The target was a cytochrome c from Azoarcus: MRRAHLIALPALLALLGMAQPAQADPRMDYMLHCSGCHRPDGSGAPHAGVPSLVGRMGYFARSAEGRDYLIRVPGTANSPLDHAATARVLNWMMDNFSPAERPAGYQPYTEAEVAEVRANWLSNAADVRMKLVAEMKQHGYPVD

The starting binder was a nanobody of 112 residues: EVQLVESGGGLVQAGGSLRLSCVASGIDIGLYYIAWYRQPPGNERDWVATIFRSLTNYADSVKGRFTVSRDNAKNTLYLQMNSLEPEDTATYYCWDSFPEIWGQGTLVTVSS

Predicted structure:
């Protein structure tokens, strides 16, 4: 019986199966899916209605509504990223663009949290953002 | 106007327990990150514990001994402090994340 081709095929598949795919790098996911509007450094284009993330994003995370807003915006919620990748990108953005503005005892986004909130994405994101920013300004936070 | 008022501080012997309260007005503490800080005599303010929704987070120095909780109906934050040590001696402050507001503090003294 000629089993040499069958043995070689399973061994080749086993080698491929032992190499687990790396999780997507959240920096690469930001570059591919977010940086076209927010730029690689998170600066955005405020004059064109794309807000800066730098020194600002963390203030949104100080309230339940603001934390959920960051998931619910169409740019986040409707991206092609799965829930786990979305959580990783949001965490990377928070760590890199606005670490100092996060609340004391801040906890990273999780896949489960993204999955729960993302289904309720915002068709009125600009109105919700305007409300959140007005509240932040009323209390002296430097957010536009 | 947002106000935070701490109470429940006092003198306690090492190994003892104490429960602090922080009554909030002008905000719904259920919507924000709410925390306890402490300032030991002659030192900087240190973060102690935070509660947000169902999530709690603690400084390593208090894990397993302190429990943060809240009663949304009373708009009140609590800190249950067990197995107190002299190093826990400090003024304890309530802090709200939005707006960023501090209470006036309540003194806890742990005697050996």
């Amino acid at each position: 019986m000629r089993r040499a081709h069958l043995i070689a095929l399973p061994a080749l598949l086993a080698l491929l199966g032992m190499a687990q795919p790396a999780q997507a790098d959240p920096r690469m996911d930001y570059m591919l899916h977010c940086s076209g509007c927010h730029r690689p450094d998170g600066s955005g284009a405020p004059h064109a209605g794309v807000p800066s993330l730098v020194g600002r994003m963390g203030y949104f995370a100080r309230s339940a509504e603001g934390r959920d807003y960051l998931i619910r915006v169409p740019g986040t919620a409707n991206s092609p990223l799965d829930h786990a990748a979305t959580a990783r990108v949001l965490n990377w953005m928070m760590d890199n663009f606005s670490p100092a503005e996060r609340p004391a005892g801040y906890q990273p986004y999780t896949e489960a949290e993204v999955a729960e909130v993302r289904a309720n994405w915002l068709s009125n994101a600009a109105d919700v953002r305007m409300k959140l920013v007005a509240e932040m300004k009323q209390h002296g936070y430097p957010v536009d | 106007e947002v106000q935070l008022v701490e109470s429940g501080g006092g003198l306690v012997q090492a190994g003892g327990s104490l429960r602090l309260s922080c009554v909030a007005s002008g905000i719904d503490i259920g919507l924000y990150y709410i925390a306890w800080y402490r300032q030991p005599p002659g030192n900087e303010r240190d973060w102690v514990a935070t509660i947000f929704r169902s999530l709690t987070n603690y400084a390593d120095s208090v894990k397993g001994r302190f429990t943060v909780s809240r009663d949304n109906a009373k708009n009140t934050l609590y800190l249950q402090m067990n197995s107190l040590e002299p190093e826990d001696t400090a003024t304890y402050y309530c802090w709200d994340s939005f707006p960023e507001i501090w209470g006036q503090g309540t003194l806890v003294t742990v005697s050996s």

The site on the target had three parts: a mostly helical stretch from Arg62 to Asp68, a loop from Pro103 to Gln107, and a patch formed by Glu135, Met136, His139 and Tyr141. Residues are numbered sequentially along each chain, without an antibody numbering scheme. All structures and effects described here came from computation, not from experiment.

Round 1 tried p.Glu100Met, and predicted binding was greatly reduced. Glu100, in the binder's CDR3, had formed a salt bridge with target Arg62 and a backbone hydrogen bond to Tyr141. With methionine, the nanobody could not be placed reliably, perhaps because a nonpolar side chain is a poor partner for arginine.

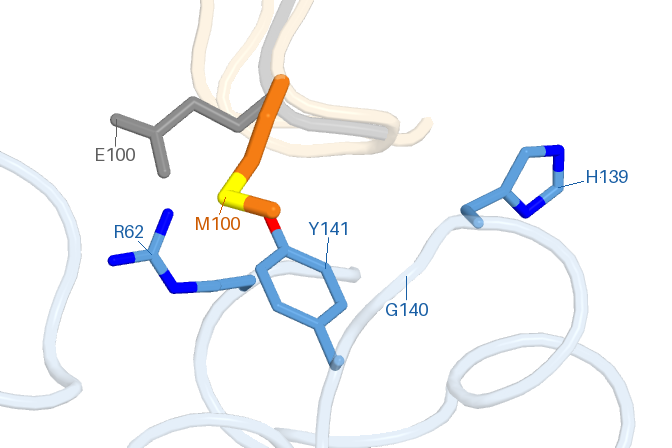
The p.Glu100Met substitution, with the old side chain in gray, the new one in orange and target residues including Arg62 and Tyr141 in blue. In every panel, a dashed line is a polar contact in that particular model; the discussion ignores those that don't recur across predictions.

In round 2, p.Tyr33Val left predicted binding about the same and was not kept. This CDR1 tyrosine had rested against target Arg62, Pro103 and Tyr106 and hydrogen-bonded to Arg67. The smaller valine gave up Tyr106 and Arg67 but gained a backbone-to-backbone hydrogen bond with Arg62, while binder Leu55 lost touch with target Gln107. The trade was apparently even.

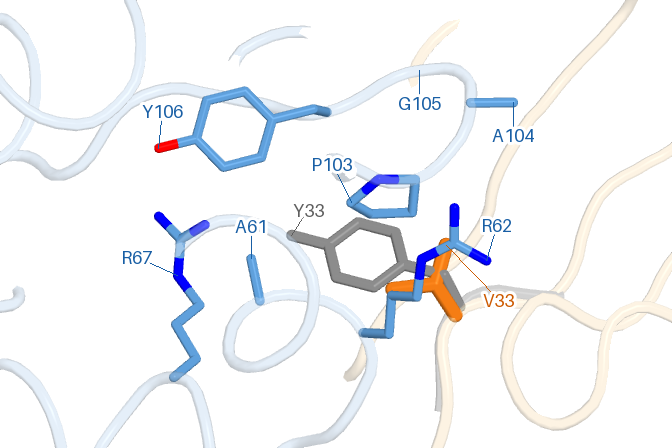
A close-up of p.Tyr33Val with target Arg62, Arg67, Pro103 and Tyr106.

Round 3 combined p.Tyr32Glu + p.Phe98Met and was predicted to weaken binding sharply. Binder Tyr32 had touched target Ser63, while Phe98 had nestled among Arg62, Glu135, Met136, His139 and Tyr141. No dependable arrangement emerged for the variant. Losing that well-surrounded ring is a plausible cause, but the new charge at position 32 could also have contributed.

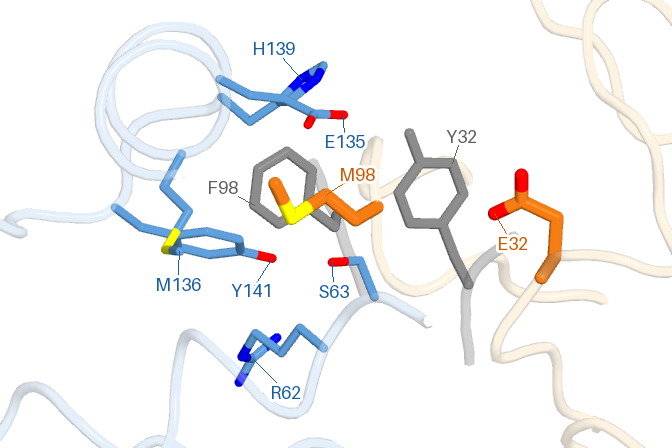
The p.Tyr32Glu + p.Phe98Met pair with target Ser63, Glu135, Met136 and His139.

Round 4, p.Tyr32Glu + p.Tyr33Ser, was far inferior by the score. It removed two neighboring CDR1 rings that together had reached from target Ser63 to Tyr106, and the binding geometry became uncertain. Since valine had been tolerated at position 33, the loss of that ring alone seems an insufficient explanation.

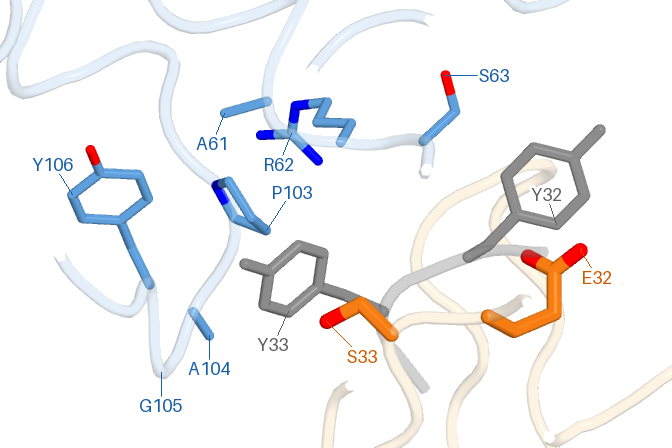
The p.Tyr32Glu + p.Tyr33Ser pair with target Arg62, Ser63, Pro103 and Tyr106.

With p.Phe98Leu + p.Glu100Gln in round 5, predicted binding was essentially unchanged, so the starting design stayed. Leucine retained most of the ring's target neighbors, though not Met136. Glutamine lost the Arg62 salt bridge but hydrogen-bonded to Tyr141, and binder Tyr32 gained a hydrogen bond to target Glu135. In this combination, neither the ring at 98 nor the charge at 100 was indispensable.

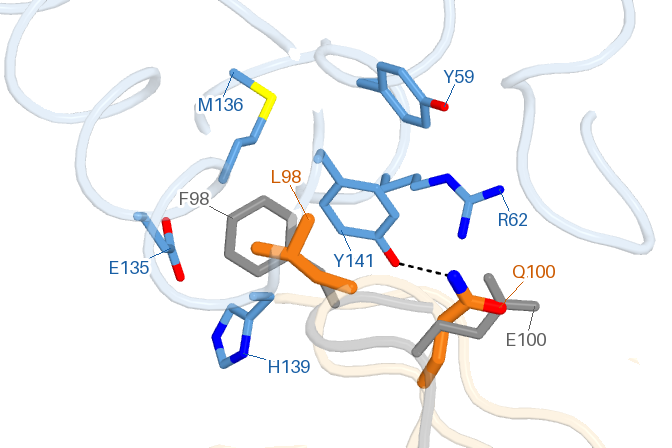
A view of p.Phe98Leu + p.Glu100Gln with target Arg62, Met136 and Tyr141.

Round 6 introduced p.Ser97Trp, which was expected to hurt binding badly. This CDR3 serine had sat close against target Arg62, with hydrogen bonds to it and to Tyr141. The tryptophan variant had no trustworthy placement, suggesting too little room for an indole ring.

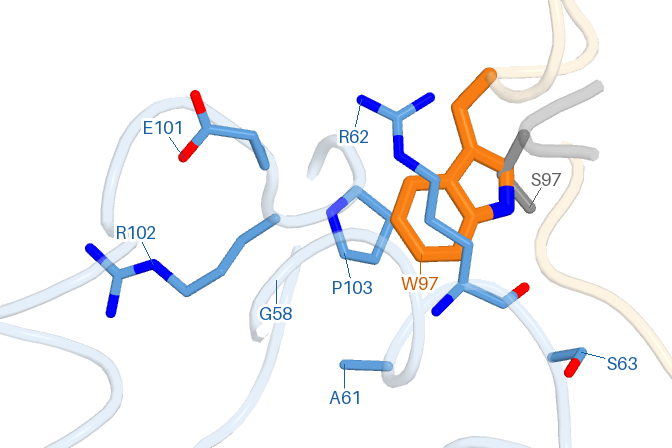
The p.Ser97Trp variant laid onto the earlier design's pose, with target Ala61, Arg62 and Pro103.

In round 7, p.Pro99Arg improved predicted binding and gave the new best design so far. Arginine lay against target His139, as proline had. Elsewhere, the gains included a backbone hydrogen bond from binder Phe98 to target Tyr141, while some packing on target Pro103 and Ala104 was lost. Removing proline may have let CDR3 settle differently, and a positive charge may suit a patch containing Glu135.

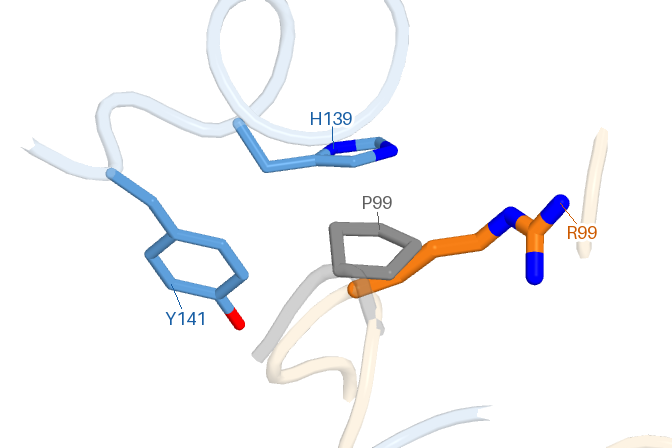
A close-up of p.Pro99Arg with target His139 and Tyr141.

Round 8 added p.Tyr33Val + p.Phe52Leu and was predicted to strengthen binding, so both were carried forward with Arg99. Val33 again made its backbone hydrogen bond with target Arg62, and Leu52 in CDR2 preserved the contacts with Ser63, Ala64 and Arg67. Binder Tyr32 and Asn57 gained hydrogen bonds to target Glu135 and Gly105, respectively, and binder Leu55 met target Arg67. Two smaller hydrophobic side chains may have allowed a closer overall fit.

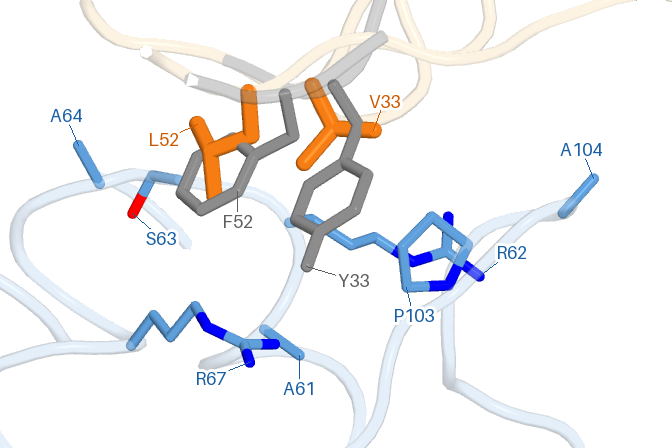
The p.Tyr33Val + p.Phe52Leu pair with target Arg62, Ala64, Arg67 and Pro103.

Round 9 tested p.Leu31Val, and predicted binding fell below that of the best design so far. Both versions of this CDR1 residue made the same backbone hydrogen bond with target Ala64, so the contacts do not explain the loss.

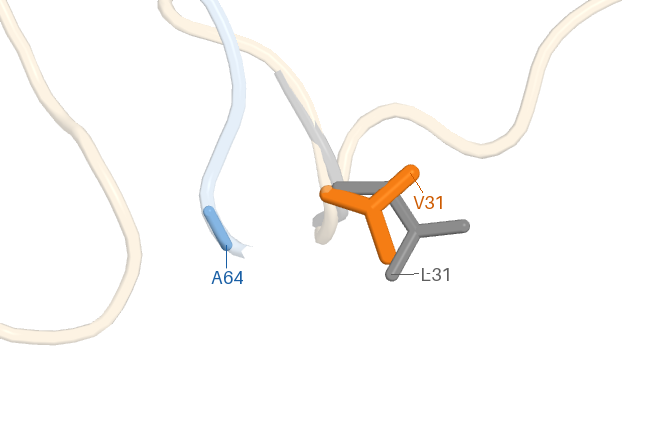
A view of p.Leu31Val with target Ala64.

The reversion p.Val33Tyr in round 10 was inferior by the score. Tyrosine kept the backbone bond with target Arg62 and recovered its contacts with Ala61, Arg67 and Tyr106, so more contacts did not mean a better design. Valine, neutral in round 2, was preferred alongside Leu52 and Arg99, which suggests that its value depended on the surrounding sequence.

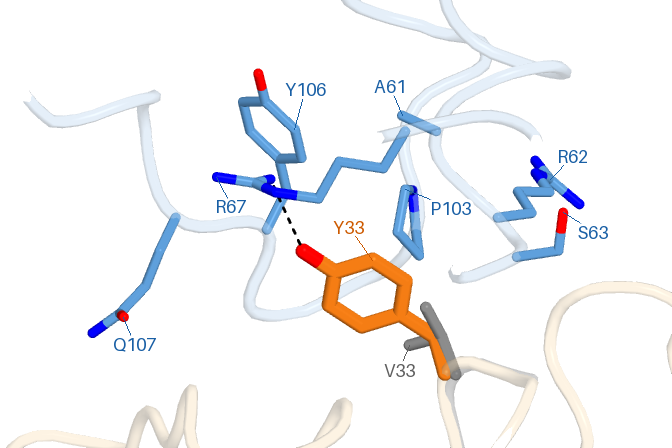
A close-up of p.Val33Tyr with target Ala61, Arg62, Arg67 and Tyr106.

Round 11 paired p.Leu31Arg + p.Asn57Gln, and predicted binding dropped steeply. Arg31 gained a salt bridge with target Glu65, but the longer Gln57 in CDR2 lost asparagine's hydrogen bond to the Gly105 backbone. Binder Val33 also parted from target Arg62 and Pro103. The nanobody appears to have shifted, though neither substitution can be singled out as the cause.

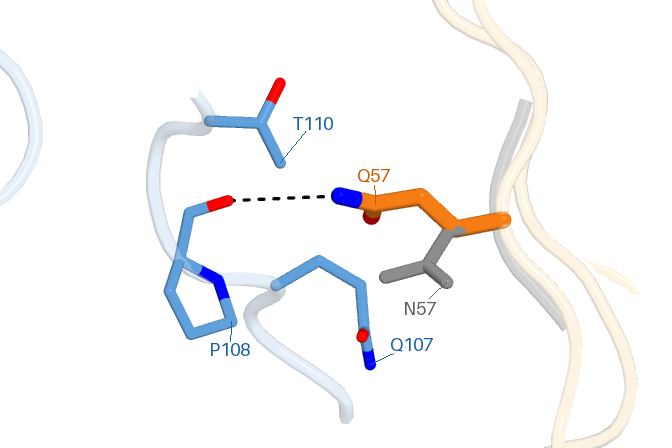
The p.Asn57Gln substitution with target Gln107, Pro108 and Thr110, the old binder laid onto the new pose.

In round 12, p.Thr56Met + p.Asn57Leu was expected to hurt binding severely. The original CDR2 residues had held the target loop through hydrogen bonds to Gln107 and Gly105, and the variant could not be positioned with confidence. Leucine cannot form side-chain hydrogen bonds as asparagine does, which may account for part of the loss.

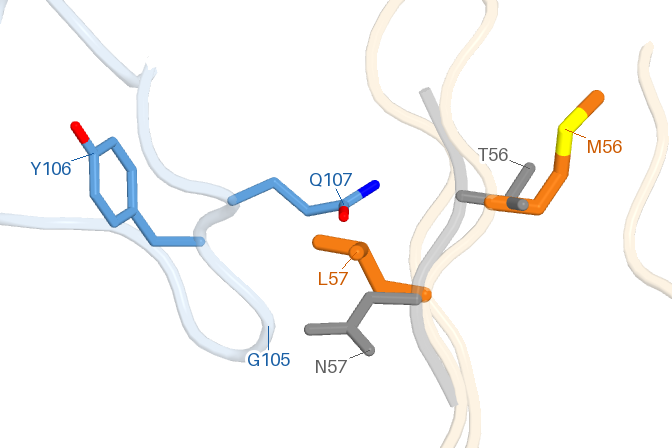
The p.Thr56Met + p.Asn57Leu variant laid onto the earlier design's pose, with target Gly105, Tyr106 and Gln107.

Round 13 made the single substitution p.Leu52Tyr, which was predicted to weaken binding greatly. Leucine had fitted against target Ser63, Ala64 and Arg67, whereas tyrosine yielded no reliable complex. Phenylalanine had been accommodated here earlier, so the trouble may have been the added hydroxyl, or a ring no longer suiting the revised interface.

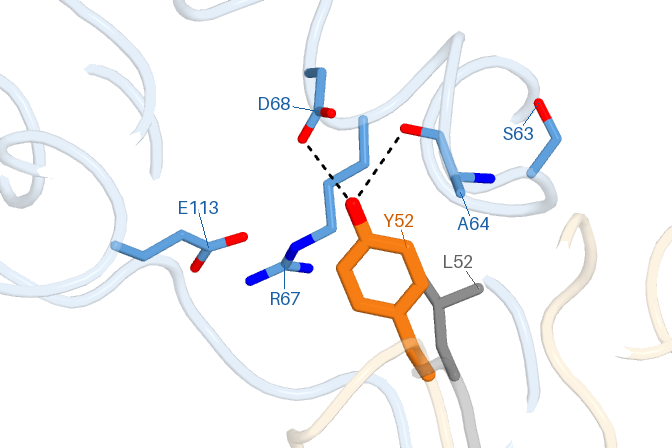
A view of p.Leu52Tyr with target Ser63, Ala64, Arg67 and Asp68.

Round 14, p.Ser97Ile, was far inferior by the score. Serine had still been making a backbone hydrogen bond to target Arg62, and with isoleucine the nanobody's position became unclear. Together with the tryptophan result, this points to a tight spot that disfavors larger hydrophobic side chains.

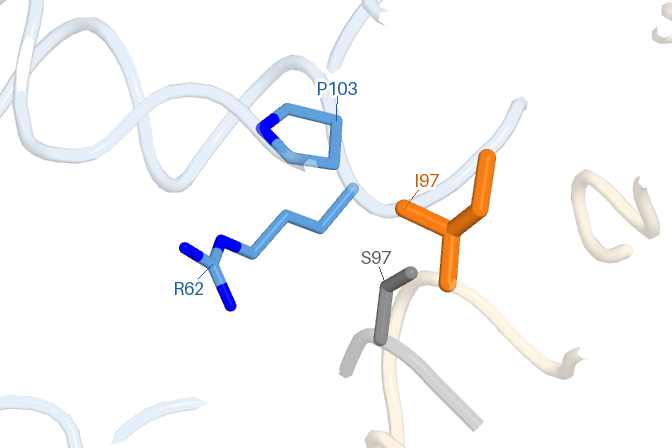
A close-up of p.Ser97Ile with target Arg62 and Pro103.

After p.Leu55Lys in round 15, predicted binding was about level, and leucine was retained. This CDR2 residue had leaned on target Arg67. Lysine reached Glu113 to form a salt bridge, but also brought its positive charge near Arg67, so attraction and repulsion may have cancelled out.

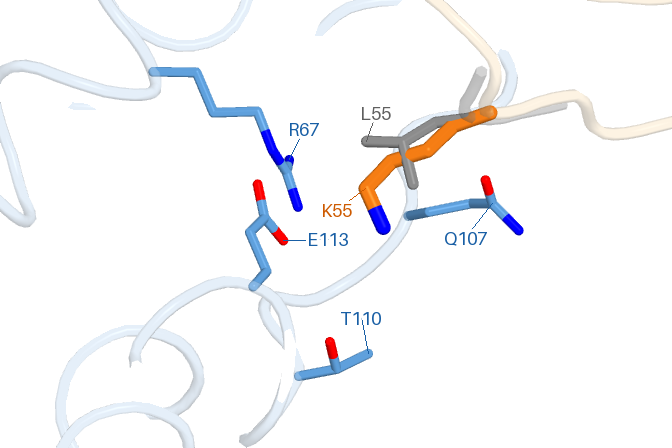
The p.Leu55Lys substitution with target Arg67, Gln107 and Glu113.

Round 16 brought p.Leu55Ile + p.Arg99Asn and a large reduction in predicted binding. In the best design so far, Arg99 had by now formed a salt bridge with target Glu135. Asparagine lost it, though it hydrogen-bonded to His139, and Ile55 touched target Gln107 instead of Arg67. The missing charge pair is a reasonable suspect, but it was not tested separately.

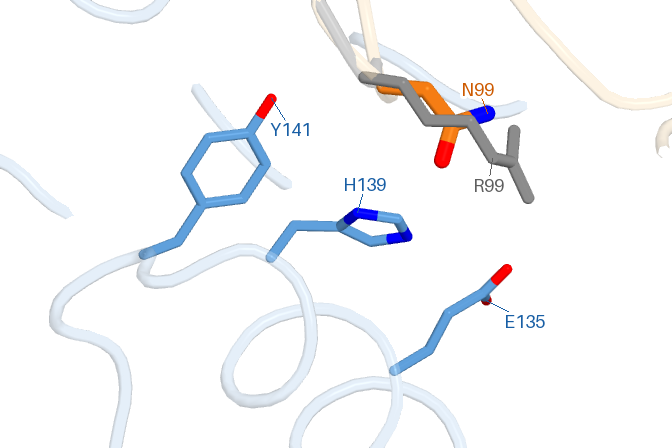
A view of p.Arg99Asn with target Glu135, His139 and Tyr141.

In round 17, p.Leu52His + p.Phe98Leu was predicted to weaken binding by a wide margin. The old side chains had covered the target around Ala64 and Met136, respectively, and the variant found no convincing fit. Leu98 had been tolerated in round 5, so suspicion leans toward the polar ring at 52, although the background differed.

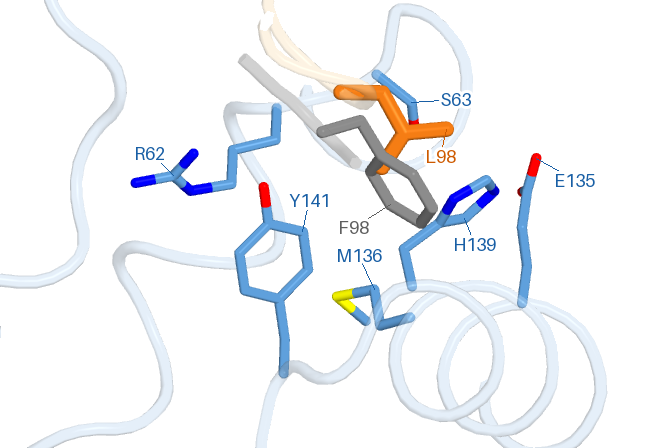
A close-up of p.Phe98Leu with target Arg62, Glu135, Met136 and His139.

Round 18 tried p.Leu31Ser + p.Thr50His, and predicted binding was much reduced. Ser31 kept the backbone bond with target Ala64, but His50 in CDR2 lost threonine's hydrogen bond to the Ala104 backbone and met Gln107 instead. As in round 11, binder Val33 left target Arg62 and Pro103. The bulkier histidine may have displaced the nanobody, though both rounds also replaced Leu31.

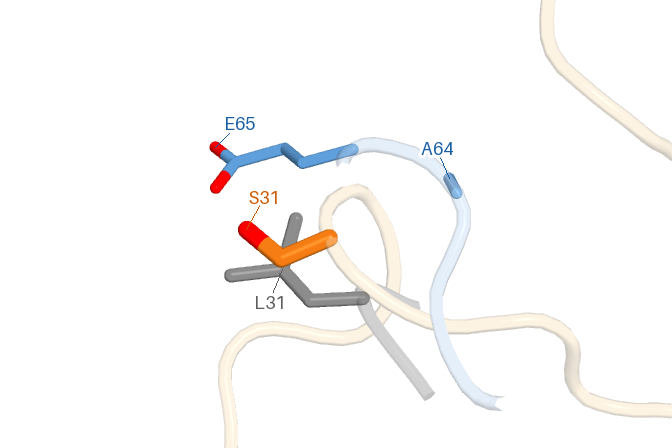
The p.Leu31Ser substitution with target Ala64 and Glu65.

The best design overall came from round 8 and carried p.Tyr33Val + p.Phe52Leu + p.Pro99Arg. It was far superior to the start by the score, and its interface was modelled with confidence.

Its sequence was: EVQLVESGGGLVQAGGSLRLSCVASGIDIGLYVIAWYRQPPGNERDWVATILRSLTNYADSVKGRFTVSRDNAKNTLYLQMNSLEPEDTATYYCWDSFREIWGQGTLVTVSS

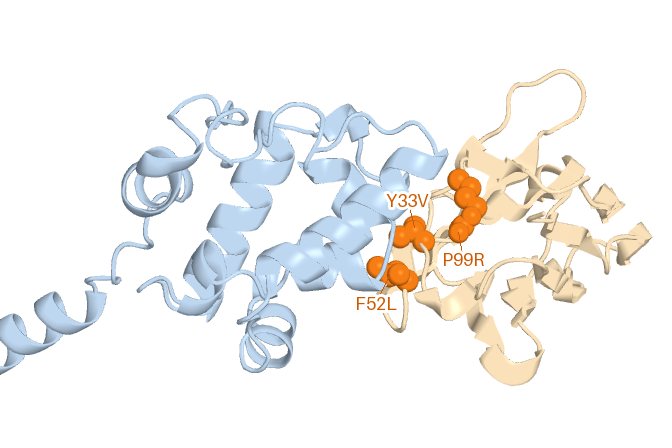
The whole final complex, with the target in pale blue, the binder in pale orange and the side chains that differ from the start as orange spheres.

Along the target's Arg62 to Asp68 stretch, the predictions favored compact hydrophobic side chains on the binder, with Val33 and Leu52 together, and leucine over valine at 31. Binder Arg53 paired with target Asp68 but was never varied. Beside target Arg62, they favored a small serine at 97 and a polar residue at 100, either glutamate or, alongside Leu98, glutamine.

At the patch around target Glu135 and His139, the preferred binder had a sizeable hydrophobic side chain at 98 and arginine at 99. On the target's Pro103 to Gln107 loop, it used Trp47 for packing and the short polar residues Thr50, Thr56 and Asn57 for hydrogen bonds.

The predictions argued against bulk at 97, methionine at 100 and polar rings at 52. Less certainly, since these were only tried in pairs, they also argued against glutamate at 32 and larger or nonpolar replacements at 50, 56 and 57. A new salt bridge brought no predicted benefit when it came with a nearby like charge or the loss of existing hydrogen bonds to the target's backbone.